A glycine, the only residue without a side chain, lies in a helix at the binding site of this target, a PIN family toxin component from Nitrospirota. The binder is an 87-residue minibinder. Every structure and outcome here comes from computation, and none from a binding experiment.

Target: MKVVIDCNIFISAGLNRGTCRDLIYELIEHHTVYFSPEIIEEYTVVINRPKFQKVPAFNLILQDLGTVAIIVKPVQLSFKLADPNDETYLATALTAKANVIITGNKKHFPLDEYEGVKILSPREFLDLL

Starting binder: MKKLPFKEAHREAFAFIDEKIAEGSPKIGEEVVELIKERLSDKQQQYYLAAMSLGVLRGALENGKITKEEFEKAKKVIKEFMKELEQ

All mutations are in the binder. Each candidate is built from and compared with the current lead, which at first is the starting binder.

## Candidate 1: position 86

Binder E86, in helix 4, rests against target K73. What does E86→S do?

Result: The predicted loss is large, and the complex cannot be modelled reliably. Serine probably lacks the reach and charge to engage the lysine, though one contact hardly explains so big an effect.

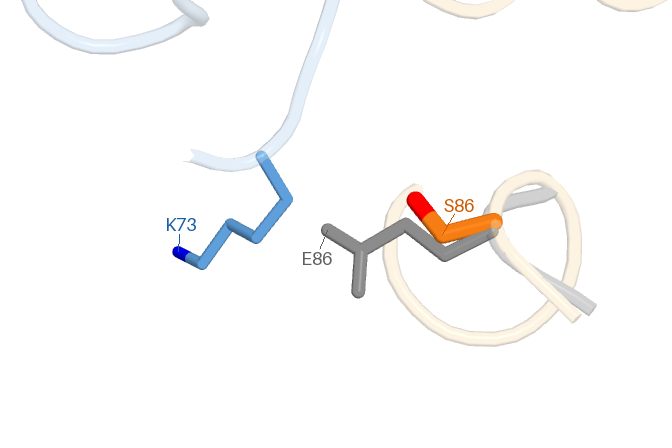
E86→S laid onto the earlier pose beside target K73, with the old side chain gray, the new one orange and target residues blue. The close-ups each come from a single predicted structure, whose polar contacts are dashed; some don't hold up in repeat predictions, and the text doesn't count them.

## Candidate 2: positions 45 and 55

In binder helix 3, Q45 grazes target G66 and T67, while G55 grazes target E41, T44 and V45. How do Q45→M and G55→I fare together?

Result: The pair is expected to reduce affinity sharply, and no dependable pose emerges. Isoleucine may crowd the target helix, but either mutation could be responsible.

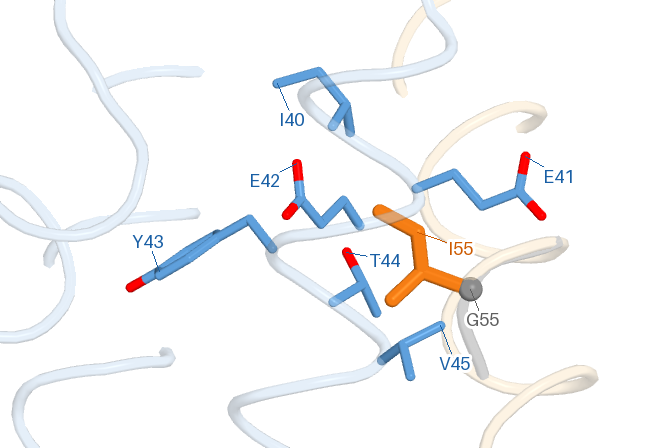
G55→I laid onto the earlier pose, with target residues I40 to V45.

## Candidate 3: position 44

Binder Q44, in helix 3, hydrogen-bonds to the backbone of target I71, a strand residue. What follows from Q44→Y?

Result: A large loss is predicted, with the binder's placement uncertain. A rigid ring probably cannot reproduce the way glutamine's flexible amide meets the strand.

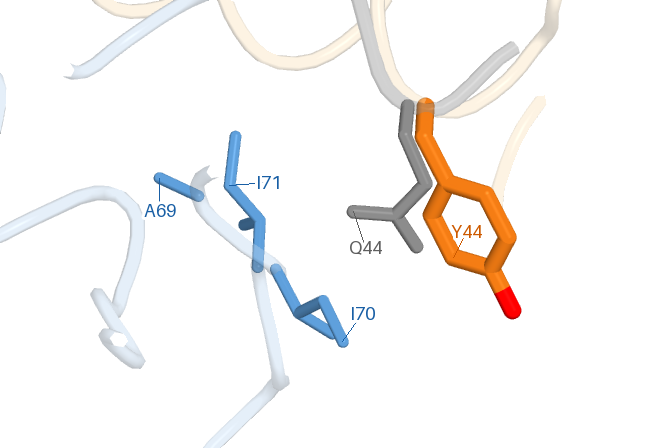
Q44→Y with target A69, I70 and I71.

## Candidate 4: position 59

Binder G59, in helix 3, has only slight contact with target V45. What is the effect of G59→I?

Result: This mutation is expected to enhance affinity greatly, and the candidate becomes the current lead. I59 packs against target V45 and N48. In this setting it plausibly helps by covering exposed nonpolar surface and by steadying a helix that glycine leaves flexible.

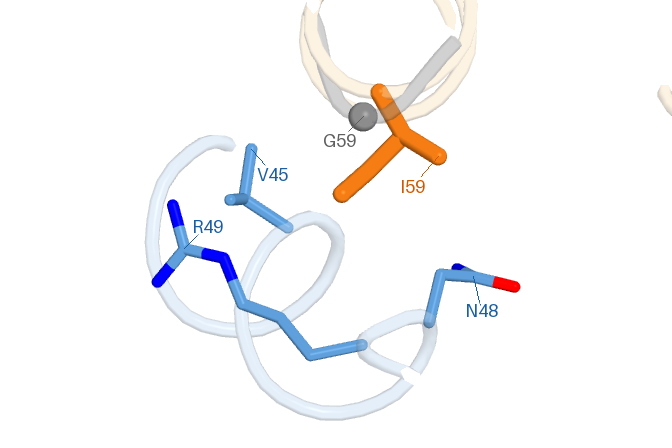
G59→I with target V45, N48 and R49.

## Candidate 5: positions 10 and 52

Binder H10, in helix 1, touches target Q63 and hydrogen-bonds to it. Binder M52, in helix 3, lies against target I40 and L62. What comes of H10→M with M52→A?

Result: There is a predicted gain, and both mutations pass into the current lead. M10 contacts target L62 and Q63, while A52 only brushes target I40 and T44. Binder R11 now packs against target Q63 and supplies the hydrogen bond, and binder F14 reaches target L62, although binder R58 loses a salt bridge to target E42. Helix 1 seems to take over the covering of L62, but the credit cannot be divided between the mutations.

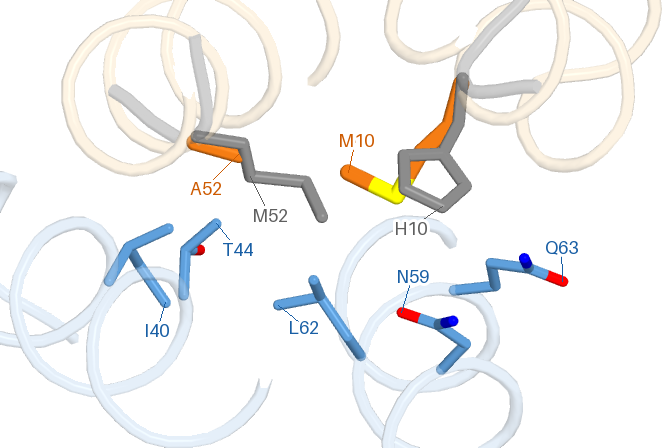
H10→M and M52→A with target I40, T44, N59, L62 and Q63.

## Candidate 6: positions 11 and 48

Binder R11 holds target Q63 through packing and a hydrogen bond. Binder Y48, in helix 3, nestles among target I40, L62, L65, G66, A69 and I71, hydrogen-bonding to the backbone of L62 and G66. What happens with R11→H and Y48→I?

Result: Predicted affinity falls steeply, and no trustworthy pose is found. Isoleucine probably cannot fill the space a flat ring occupies beside the target's glycine, though the shorter side chain at 11 may contribute too.

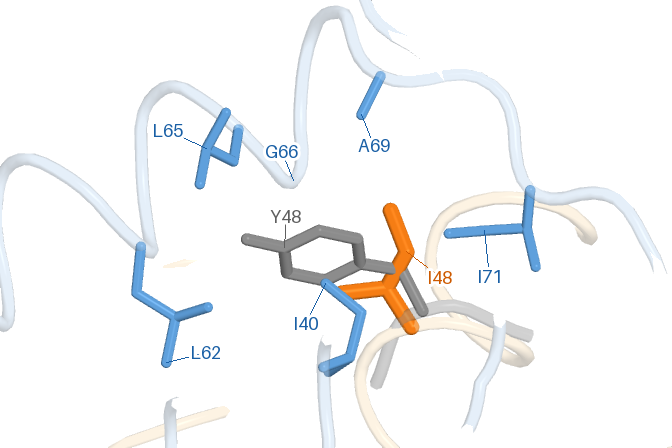
Y48→I with target I40, L62, L65, G66, A69 and I71.

## Candidate 7: position 44

In the current lead, binder Q44 touches target I70 and keeps its hydrogen bond to the I71 backbone. How does Q44→V compare?

Result: Valine is expected to reduce affinity. It just skims target A69 and I71, and new salt bridges from binder R58 to target E42 and binder E86 to target K73 do not compensate. As with tyrosine, the missing amide is the likely cause.

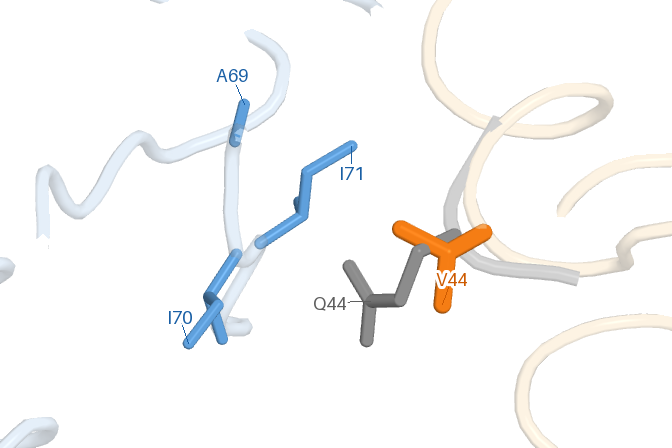
Q44→V with target A69, I70 and I71.

## Candidate 8: positions 48 and 54

Binder Y48 combines broad packing around target G66 with backbone hydrogen bonds, and binder L54, in helix 3, leans on target E41. What do Y48→F and L54→K bring?

Result: Predicted affinity is about level, so the current lead stays. F48 keeps the same packing partners without the hydrogen bonds, and K54 adds a salt bridge to target E41. Binder R11 and F14 lose their packing against target Q63 and L62, respectively. The ring may matter more than its hydroxyl, although the salt bridge could be masking a cost.

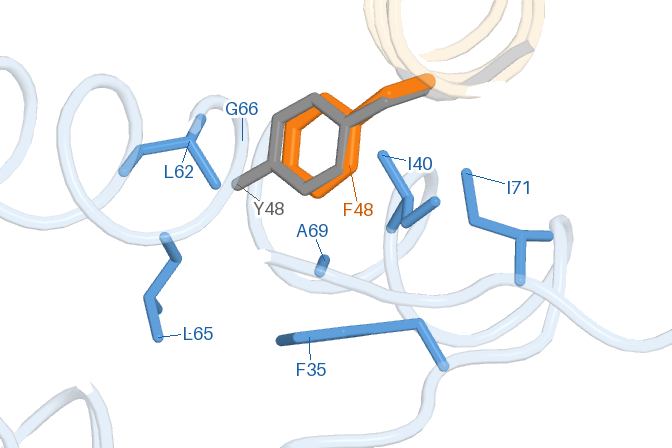
Y48→F with target F35, I40, L62, L65, G66, A69 and I71.

## Candidate 9: position 46

Binder Q46, in helix 3, makes no lasting contact with the target. What is expected of Q46→A?

Result: A gain is predicted, making this the current lead. A46 also stays clear of the target, while binder E86 gains a salt bridge to target K73. Local contacts do not explain the gain, which may reflect alanine's strong preference for helices.

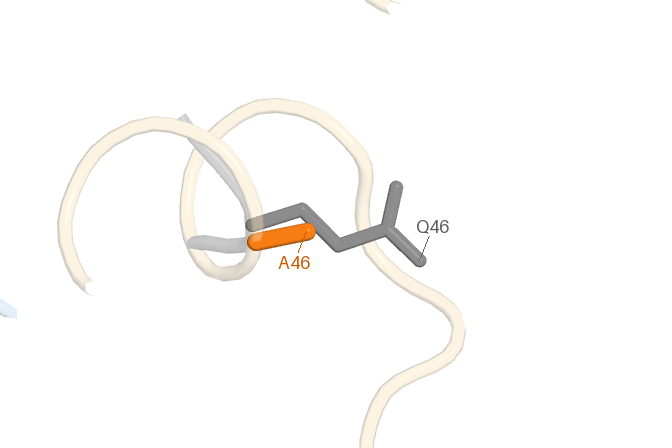
Q46→A, with no target residue near enough to be drawn.

## Candidate 10: position 51

Binder A51, in helix 3, sits against target P37 and I40. How does A51→S fare?

Result: No real change is predicted, and alanine is retained. Serine touches the same two residues, suggesting that a small side chain fits here even with a hydroxyl.

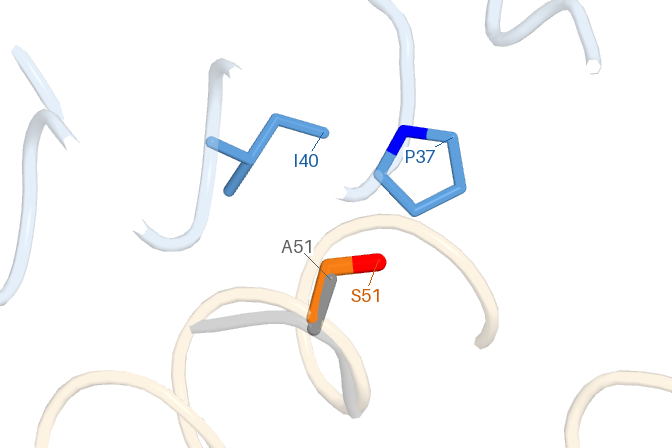
A51→S with target P37 and I40.

## Candidate 11: position 59

Binder I59 now lies against target N48 and R49. What does I59→V do?

Result: Affinity is expected to hold steady, and the current lead keeps isoleucine. V59 contacts target V45 and N48, so the smaller branched side chain apparently serves about as well.

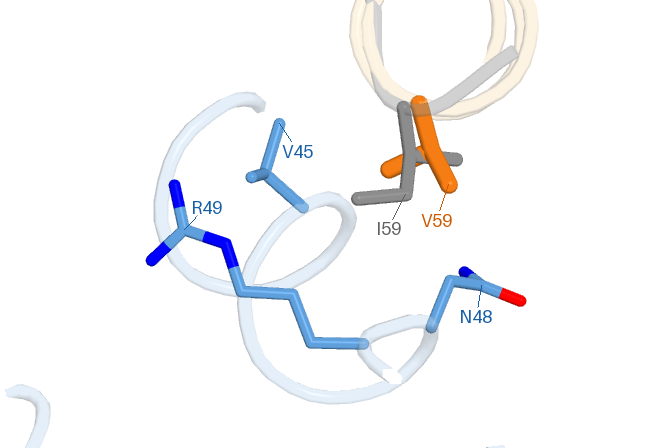
I59→V with target V45, N48 and R49.

## Candidate 12: position 45

Binder Q45 makes glancing contact with target G66 and T67. What follows from Q45→E?

Result: The outcome is a large predicted loss. E45 only brushes target G66, while binder Y48 gains packing against target L62. These small shifts do not explain the drop. One possibility is that a charge is costly against this uncharged stretch of helix.

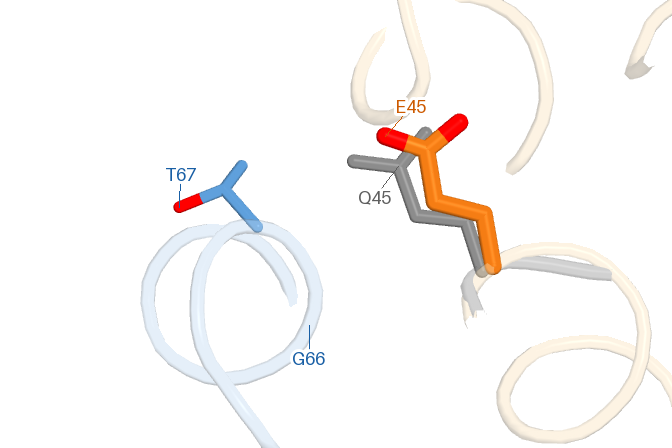
Q45→E with target G66 and T67.

## Candidate 13: position 52

Binder A52 lightly touches target I40 and T44. What is the effect of A52→F?

Result: Phenylalanine is expected to reduce affinity markedly. It packs against target T44 and L62, but binder F14 loses both of those contacts. The salt bridge from binder E86 to target K73 also goes, while binder Q44 gains contact with target I70. The ring seems to displace F14, so touching more at one position need not improve the whole interface.

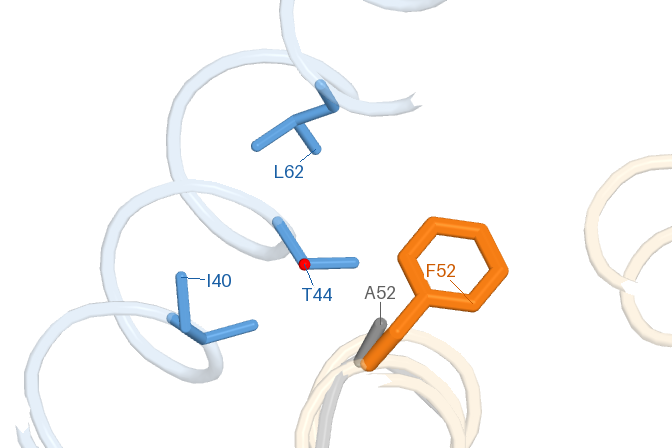
A52→F with target I40, T44 and L62.

## Candidate 14: position 54

Binder L54 rests on target E41. How does L54→Q compare?

Result: The prediction is essentially unchanged, and leucine stays. Q54 keeps the contact with target E41. Together with the earlier lysine, this suggests the position need not be hydrophobic.

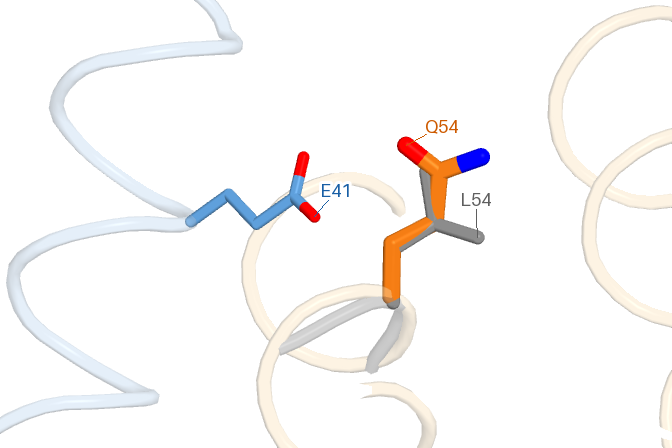
L54→Q with target E41.

## Candidate 15: positions 6 and 59

Binder F6, in helix 1, covers target Q63, G66 and T67, and binder I59 meets target N48 and R49. What comes of F6→I with I59→G?

Result: Neither gain nor loss is predicted, so the current lead stands. I6 keeps target G66 and T67, and G59 grazes target V45. Binder V56 now touches target T44 as binder F14 leaves it, and binder N63 hydrogen-bonds to the backbone of target N48. These new contacts, or I6 itself, may offset the return to glycine. The earlier benefit of I59 therefore appears to depend on its surroundings.

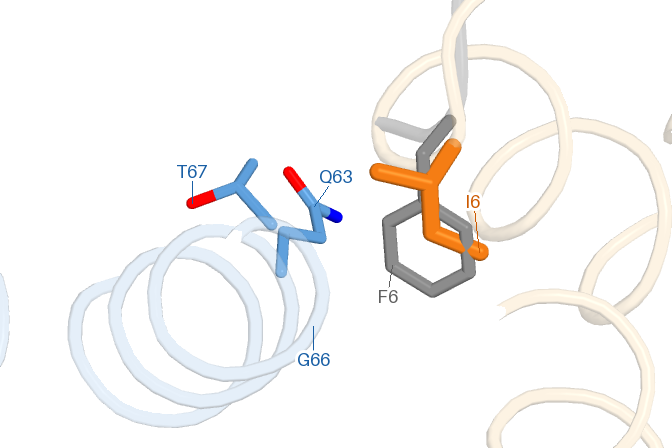
F6→I with target Q63, G66 and T67.

## Candidate 16: positions 7 and 86

Binder K7, in helix 1, lies along target Q63 and T67 and forms a salt bridge with target D64. Binder E86 pairs with target K73. What happens with K7→R and E86→D?

Result: Expected affinity stays much the same, and neither mutation is kept. Both salt bridges and the packing at 7 persist, and binder Y48 gains contact with target F35 and L62. Set beside E86→S, this suggests that charge matters more than exact length at 86.

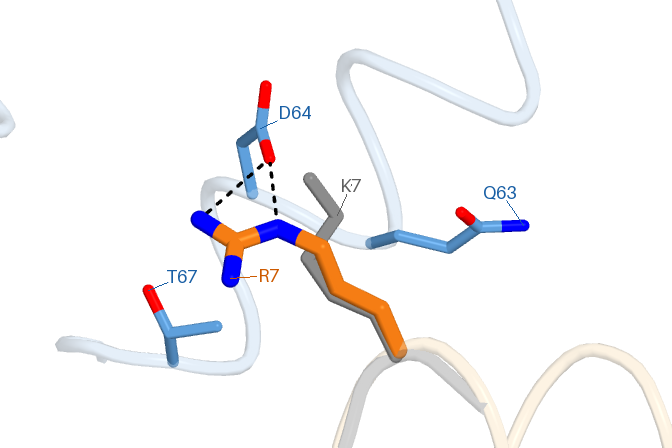
K7→R with target Q63, D64 and T67.

## What the target wants

The best design overall is candidate 9, which carries H10→M, Q46→A, M52→A and G59→I. It shows a large predicted gain over the starting binder, and its interface is modelled with confidence.

Final binder: MKKLPFKEAMREAFAFIDEKIAEGSPKIGEEVVELIKERLSDKQQAYYLAAASLGVLRIALENGKITKEEFEKAKKVIKEFMKELEQ

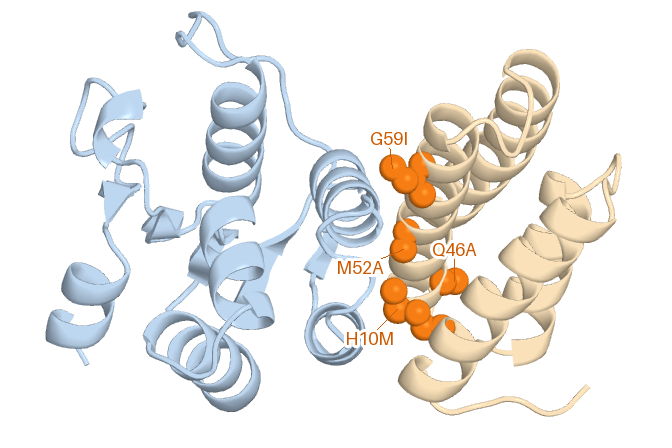
The final complex, with the target pale blue, the binder pale orange and side chains that differ from the start as orange spheres.

The predictions favor a binder anchored by helix 3, with an aromatic ring at 48 beside target G66 and glutamine at 44 bonded to the target I71 backbone. Binder Y47, A51 and M82 cover target P37, with serine also acceptable at 51. In helix 1, the favored arrangement has M10 and F14 over target L62 and R11 bonded to target Q63, combined with alanine at 52.

The modelled salt bridges call for a basic residue at 7 facing target D64 and an acidic one at 86 facing target K73. Binder R58 and E62 also pair with target E41 and R49, though neither is tested by mutation. Isoleucine or valine suits 59, depending on context, 54 tolerates polar side chains, and alanine is favored at 46, away from the target.

The predictions argue against tyrosine or valine at 44, glutamate at 45, phenylalanine at 52 and serine at 86. They also disfavor Q45→M with G55→I, and R11→H with Y48→I, although each is judged only as a pair.